# Side-chain changes in a minibinder against a GIN domain

A site built from β-strands and small-residue loops poses a particular chemical problem: a binder must align its backbone to share hydrogen bonds while fitting its side chains among both charged and apolar neighbours. The target here is a putative auto-transporter adhesin head GIN domain-containing protein from Cytophagales, possibly a single domain of it, and the binder has 94 residues. All structures and binding effects described, however plausible, are computed and have not been measured.

Target sequence: MKTSVSGSGKVMAADLVTEKCEVRISGSGDVEVNVQEELTSKISGSGDIRYKGEPKRVNNHSSGSGSVRKM

Starting binder: GPFRFDRISVNYDPDAANPDRPYADPVEVSFRRDGRTYAVYLPAVGGIRIRQSLDGDRPVLEFIFLDAETFERYRRAIRAAFPGERVRVIFRPQ

Here is the predicted structure of the unmutated complex.
Amino acid sequence: MKTSVSGSGKVMAADLVTEKCEVRISGSGDVEVNVQEELTSKISGSGDIRYKGEPKRVNNHSSGSGSVRKM
Amino acid sequence: GPFRFDRISVNYDPDAANPDRPYADPVEVSFRRDGRTYAVYLPAVGGIRIRQSLDGDRPVLEFIFLDAETFERYRRAIRAAFPGERVRVIFRPQ
């Protein structure tokens, strides 16, 4: 078995509760967050954002094939 | 109080044509706790899990790396970014 695998940028923070998150992705990275008040996202490329929580405000901007989805 | 994310700024570009800085600060994450703000710069390679746990009733911020090389490269810098706070940097192989 290989001891390391690279090539996918992932930040998995769904188990860290936050109030406000601003997530910006350039390229094809993946981000998971847990947000309770406000999520602002900007994706330029094919990266994906998934979020937990029930934010009161969600402001999503995408200029590619990426997505923002509730988990 | 608990750690709160203030901002995550992620620049994932695996095709970036900058050989001098392929992993230089592509991920900036800031946290707030009790009126203090901390910022760390993380690699975008191999995956990182970030979570809060407890040691007794004290919050502990955990950074869990899936890749041994990035774990060894960043663990000291991450701990140094949170003076006076409880931080664990963990390697969990796949």
């Amino acid at each position: 078995m290989k001891t390391s695998v690279s090539g996918s940028g992932k930040v998995m923070a769904a188990d860290l509760v936050t109030e406000k998150c601003e997530v910006r992705i350039s390229g094809s990275g993946d981000v998971e967050v847990n947000v309770q008040e406000e999520l602002t996202s900007k994706i330029s490329g094919s990266g994906d954002i998934r979020y937990k929580g029930e934010p009161k405000r969600v402001n999503n901007h995408s200029s590619g094939s990426g997505s923002v989805r509730k988990m | 109080g608990p750690f709160r994310f203030d901002r995550i700024s992620v620049n994932y570009d695996p095709d970036a044509a900058n050989p001098d800085r392929p992993y230089a600060d592509p991920v900036e994450v800031s946290f707030r706790r009790d009126g203090r703000t901390y910022a760390v710069y993380l690699p975008a390679v191999g995956g990182i899990r970030i979570r809060q746990s407890l040691d007794g009733d004290r919050p502990v911020l955990e950074f869990i790396f899936l890749d041994a090389e990035t774990f060894e490269r960043y663990r000291r810098a991450i701990r140094a970014a949170f003076p006076g706070e409880r931080v664990r940097v963990i390697f969990r192989p796949q």

Target residues are labelled as such throughout; all others belong to the binder. Initially, binder strand 1 pairs through Ile8, Val10 and Tyr12 with the backbone of target Glu22, Arg24 and Ser26, while strand 4 pairs through Ile48 and Ile50 with target Lys10 and Met12. Each step modifies the incumbent, the best design so far, and is carried forward only if it improves on it.

## Gly46Lys/Leu61Ile

When Gly46Lys/Leu61Ile is introduced, the predicted complex is weaker. Loop residue 46 gains a backbone hydrogen bond to target Lys10, but residue 61, on strand 5, loses its packing against target Leu16. Arg4 and Phe5 also release target Glu19 and Thr18, respectively, and Arg7 approaches the like-charged target Lys20. These costs may outweigh the new bond.

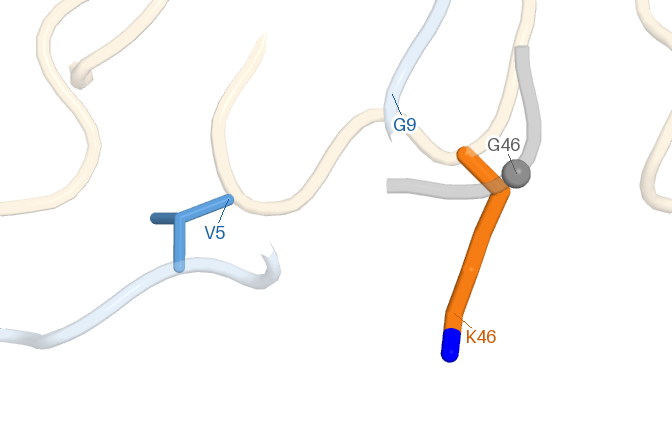
Gly46Lys with target Val5 and Gly9, showing the old side chain in gray, the new in orange and target residues in blue. Only one of the repeated predictions is pictured each time, with dashes for its possible hydrogen bonds; the text follows the consensus of the predictions, so the two can differ.

## Arg7Glu/Asn11Ala

As long as Arg7Glu/Asn11Ala is included, the binder is expected to underperform the incumbent. On strand 1, charge reversal removes the Arg7 salt bridge to target Glu22, and alanine gives up the marginal contact of Asn11 with target Arg24. Either loss could contribute.

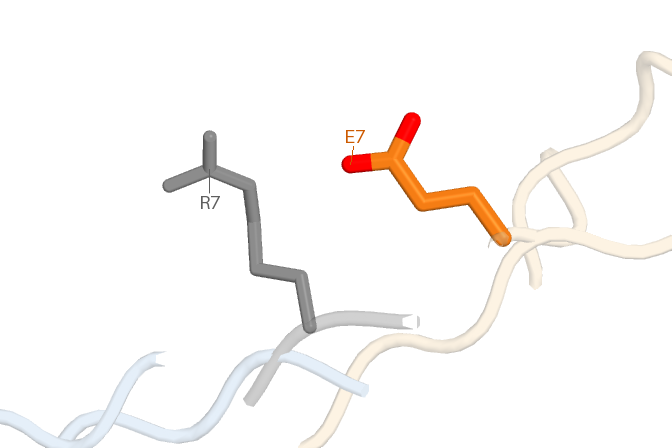
Arg7Glu, with the old binder overlaid on the new pose and no target residue near enough to draw.

## Val10Ile

Computed binding is essentially unaltered for Val10Ile. The larger side chain keeps target Val31 and reaches target Ile25, and strand 1 gains backbone hydrogen bonds. An extra methyl group appears to fit, but the added contacts bring no clear advantage, so valine stays.

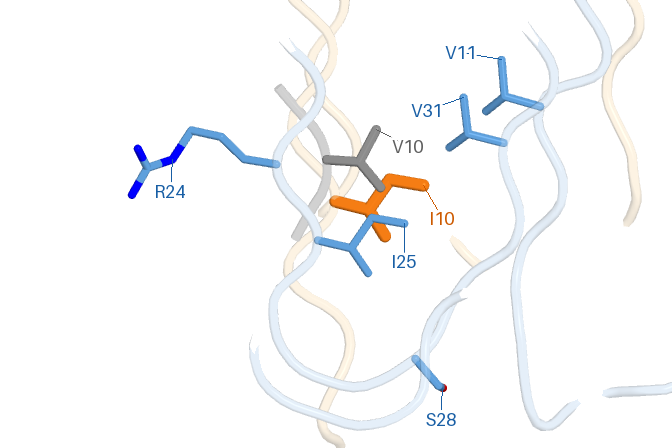
Val10Ile with target Val11, Arg24, Ile25, Ser28 and Val31.

## Arg51Lys

With Arg51Lys, the modelled complex is about as tight as before. Arginine on strand 4 rests against target Asp15, whereas lysine only grazes target Asp15 and Leu16. With the positive charge preserved, that packing seems dispensable.

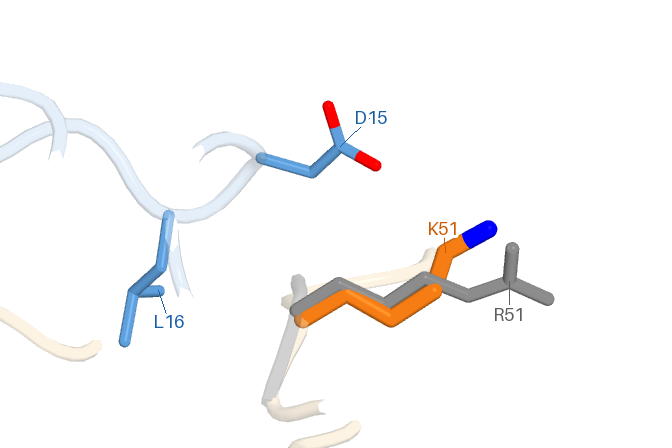
Arg51Lys with target Asp15 and Leu16.

## Arg7Glu/Leu61Gly

A binder carrying Arg7Glu/Leu61Gly is predicted to track the incumbent closely. Residue 7 loses its salt bridge and lies against target Lys20, near the like-charged target Glu22, while Gly61 cannot reach target Leu16. New packing may compensate: Arg4 meets target Val17, and Val10 meets target Val11 and Val23. Neither original side chain appears indispensable.

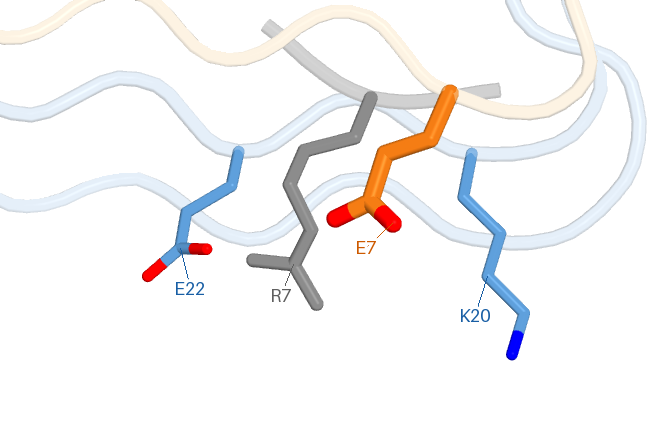
Arg7Glu with target Lys20 and Glu22, the old binder overlaid on the new pose.

## Phe5Tyr/Ile8Tyr

Weaker binding is computed for Phe5Tyr/Ile8Tyr. Loop residue 5 keeps target Leu16 but leaves target Ala13 and Thr18. The binder shifts, and target Glu22 loses both its backbone bond to residue 8 and its salt bridge to Arg7. The added bulk plausibly disturbs strand pairing, though neither tyrosine is tested alone.

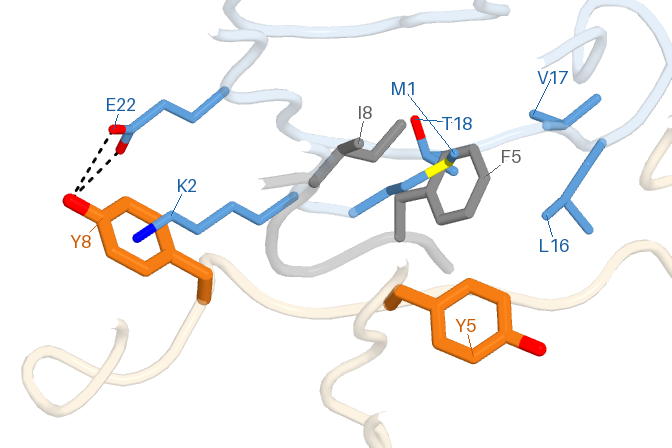
Phe5Tyr/Ile8Tyr with target residues including Lys2, Leu16, Thr18 and Glu22, the old binder overlaid on the new pose.

## Asp6Gln/Asn11Lys

When Asp6Gln/Asn11Lys enters strand 1, the modelled complex weakens. Residue 6 still only brushes target Lys20, and now target Thr18 too, while residue 11 loses its faint contact with target Arg24. Phe5 gains a backbone hydrogen bond to target Thr18. These small differences do not explain the decline.

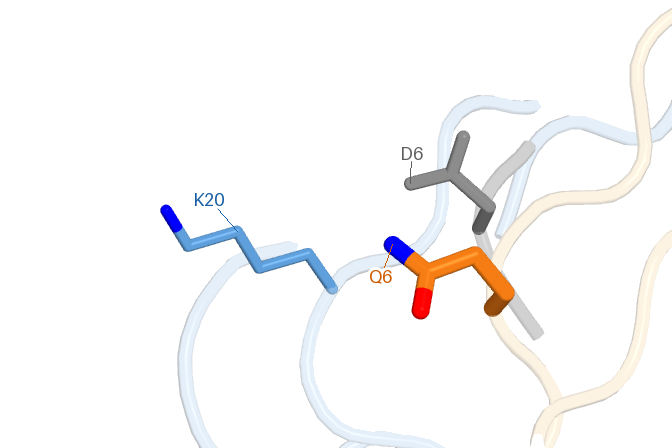
Asp6Gln with target Lys20.

## Leu66Ile

With Leu66Ile included, the binder is expected to keep pace with the incumbent. This loop leucine merely skims target Met12, and isoleucine makes no persistent contact, consistent with a peripheral position.

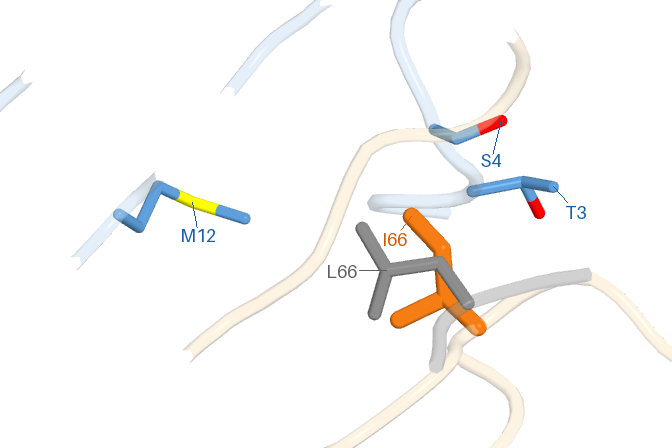
Leu66Ile with target Thr3, Ser4 and Met12.

## Ile8Tyr/Ile50Tyr

Computed binding is far weaker for Ile8Tyr/Ile50Tyr, and the binder cannot be placed reliably. The original isoleucines make backbone bonds to target Glu22 and Met12, respectively. Large rings on both pairing strands may obstruct their approach, but no dependable structure confirms this.

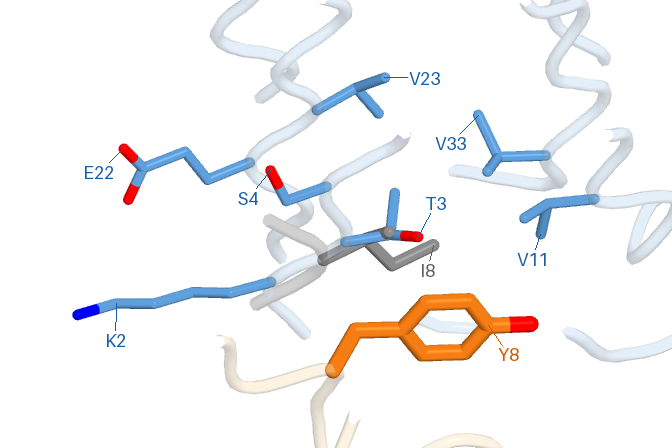
Ile8Tyr with target residues including Val11, Glu22, Val23 and Val33.

## Asp13Tyr

Introducing Asp13Tyr gives a weaker predicted complex. The loop aspartate scarcely reaches target Ser26, whereas tyrosine lies against target Ser26 and Gly27. The binder also shifts, so accommodating the ring may cost more than its packing returns.

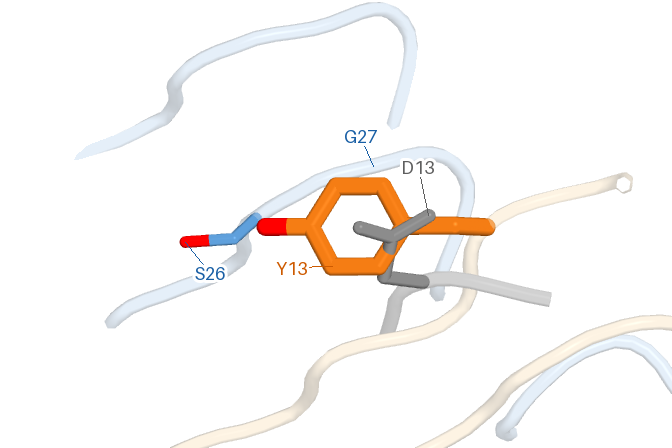
Asp13Tyr with target Ser26 and Gly27.

## Arg4Glu/Arg7Asn

As long as it carries Arg4Glu/Arg7Asn, the binder is predicted to fall far below the incumbent. The arginines that formed salt bridges to target Glu19 and Glu22 are gone, and no trustworthy bound arrangement emerges. Removing both positive charges while adding a negative one probably suits this acidic pair poorly.

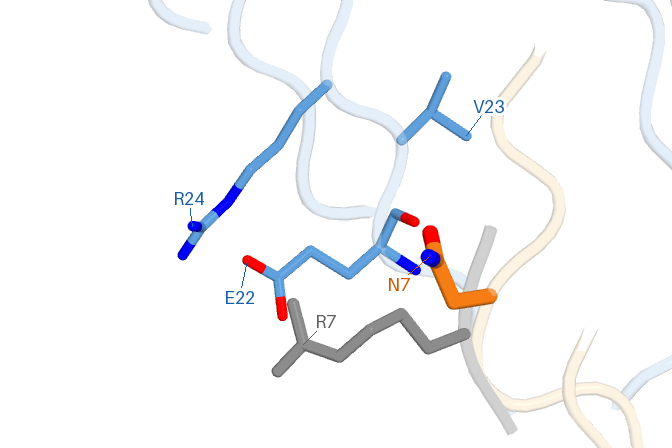
Arg7Asn with target Glu22, Val23 and Arg24, the variant overlaid on the earlier design's pose.

## Val10Ile/Tyr12Ala

Little difference in binding is computed for Val10Ile/Tyr12Ala. Residue 12 gives up packing against target Gly9 and Ser28 and its backbone bond to target Ser26. Residue 10 moves from target Arg24 and Val31 to target Thr3 and Ser4. The contacts do not explain why this rearrangement is tolerated.

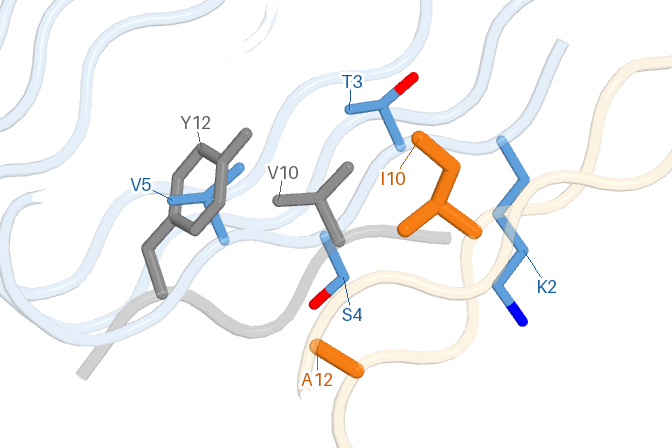
Val10Ile/Tyr12Ala with target Lys2, Thr3, Ser4 and Val5, the old binder overlaid on the new pose.

## Asp13Asn

When Asp13Asn is introduced, predicted affinity stays about the same. The neutral amide loses a glancing contact with target Ser26. In the shifted complex, Ile8 gains a backbone bond to target Arg24 and Val10 reaches target Ile25, without evident net benefit.

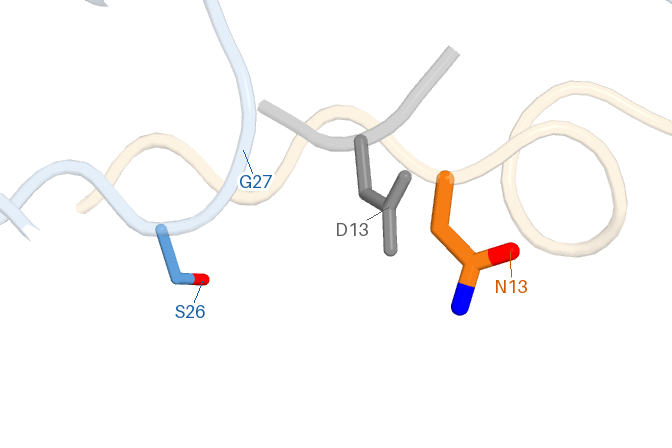
Asp13Asn with target Ser26 and Gly27.

## Tyr12Lys/Leu61Arg

A binder including Tyr12Lys/Leu61Arg is expected to trail the incumbent. Lys12 retains none of tyrosine's contacts, Arg61 hardly reaches target Leu16, and the binder moves to engage target Thr3, Val5 and Gly9. Flexible, charged side chains appear to be poor substitutes at one or both packing positions.

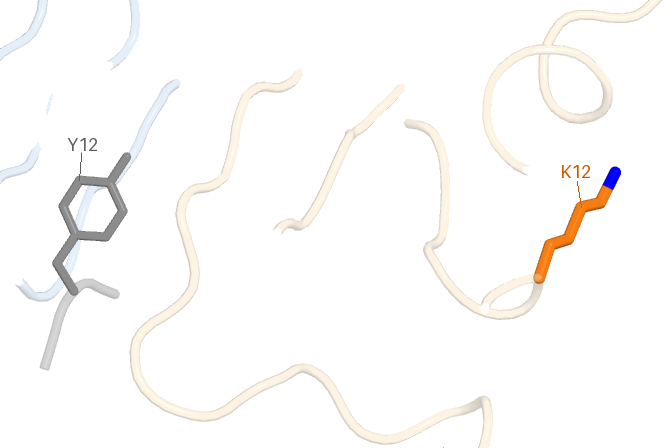
Tyr12Lys, with the old binder overlaid on the new pose and no target residue within drawing range.

## Val27Phe

Tighter binding is computed for Val27Phe, which becomes the incumbent. Valine on strand 2 only just reaches target Val11, whereas phenylalanine spreads across target Gly9, Lys10 and Val11. The ring probably fills space beside the backbone that glycine leaves accessible. As the binder resettles, Arg7, Ile8 and Val10 gain packing against target Lys20, Cys21 and Val23, respectively, although Phe5 leaves target Thr18.

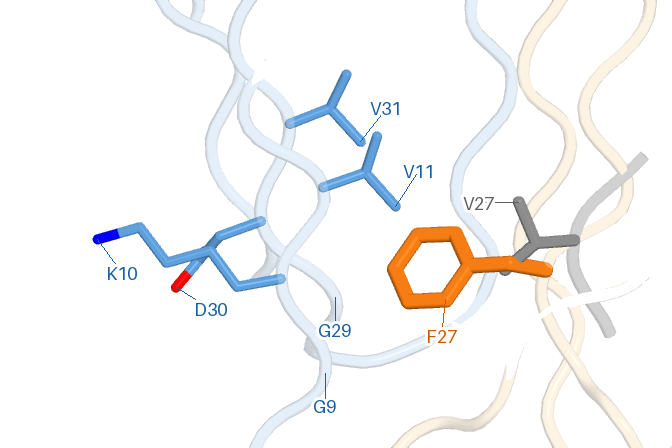
Val27Phe with target Gly9, Lys10, Val11, Gly29, Asp30 and Val31.

## Asp6Asn/Ile8Leu

When Asp6Asn/Ile8Leu is added to the Phe27 design, the modelled complex is tighter, and both changes are carried forward. Residue 6 keeps its backbone bond to target Lys20 and gains a hydrogen bond to target Glu19; an amide can donate to a carboxylate that aspartate would repel. Leu8 preserves isoleucine's packing against target Thr18 and Cys21 and backbone bonds to target Lys20 and Glu22. The new bond is a plausible cause, but leucine's shape may also contribute.

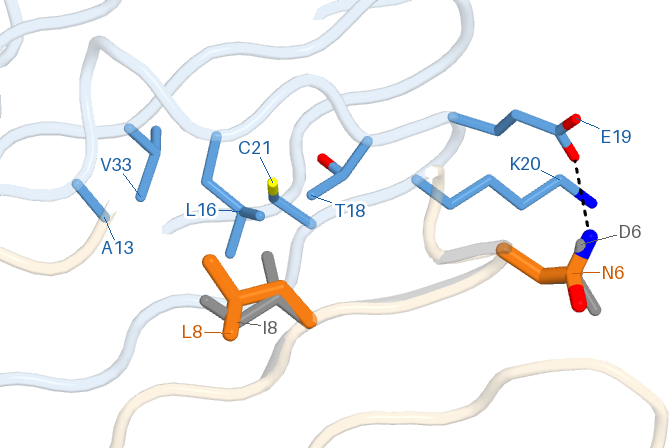
Asp6Asn/Ile8Leu with target residues including Thr18, Glu19, Lys20 and Cys21.

## Val10Trp

With Val10Trp included, the binder is predicted to underperform the incumbent by a wide margin. Tryptophan trades valine's packing against target Val23 and Val31 for target Val11 and loses the backbone bond to target Glu22. The binder shifts, and Asn6, Leu8 and Tyr12 lose contacts too. A position that tolerated isoleucine seems too confined for an indole.

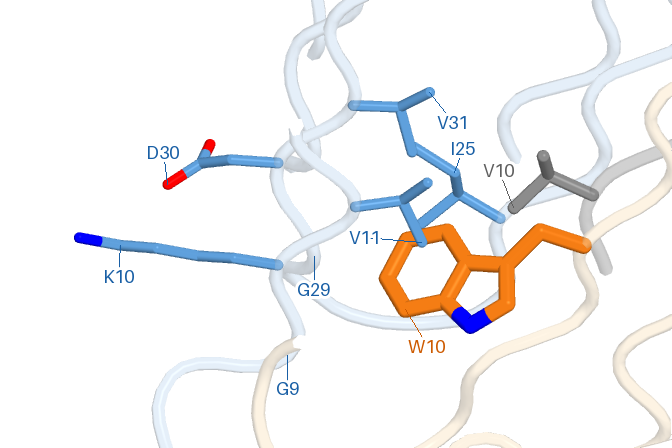
Val10Trp with target residues including Val11, Ile25 and Val31.

## Phe3Leu/Tyr12Ala

Much weaker binding is computed for Phe3Leu/Tyr12Ala. Loop residue 3 loses only a tenuous contact with target Val17. Residue 12 loses backbone bonds to target Arg24 and Ser26 and packing against target Ile25, Ser26 and Gly29, while Asn6 and Phe27 release target Glu19 and Lys10. The missing tyrosine is the likelier cause, although its tolerated removal alongside Val10Ile suggests that its value depends on context.

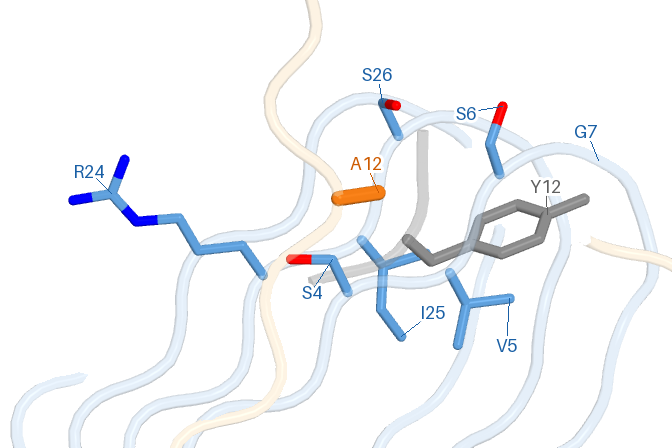
Tyr12Ala with target residues including Ser4, Arg24, Ile25 and Ser26.

## Final design and target preferences

The best design is Asp6Asn/Ile8Leu/Val27Phe, with a confidently modelled interface and far better predicted binding than the start.

Final binder: GPFRFNRLSVNYDPDAANPDRPYADPFEVSFRRDGRTYAVYLPAVGGIRIRQSLDGDRPVLEFIFLDAETFERYRRAIRAAFPGERVRVIFRPQ

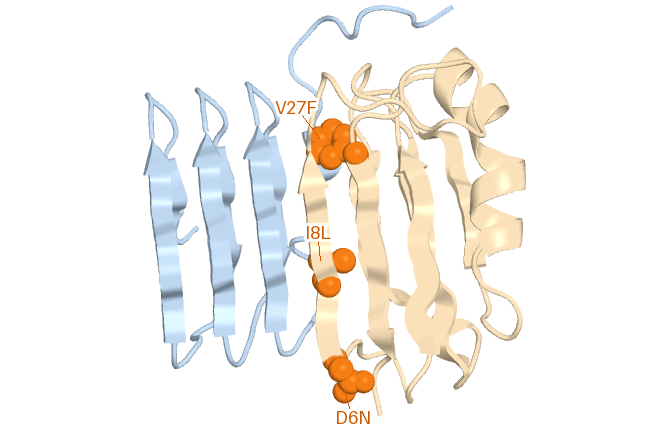
The final complex, with the target pale blue, the binder pale orange and the Asp6Asn/Ile8Leu/Val27Phe side chains as orange spheres.

The predictions favor backbone pairing along two stretches: residues 5, 6, 8, 10 and 12 with target Glu19 through Ser26, and residues 44, 48, 50 and 52 with target Gly9 through Asp15. Around this frame, they favor an aromatic ring at 27, modest aliphatic side chains at 8, 10 and 50, and, in the final context, tyrosine at 12. Phe5, Phe31 and Leu61 supply apolar cover for target Leu16. Near target Glu19 and Glu22, the favored design has a neutral hydrogen-bond donor at 6 and retains arginines at 4 and 7.

The predictions disfavor tryptophan at 10, tyrosine at 13, combinations placing tyrosine at 8, and replacing both of those arginines with acidic and neutral residues. Extra contacts alone are an unreliable guide: added bulk appears useful where it fills a gap while preserving the strand pairing.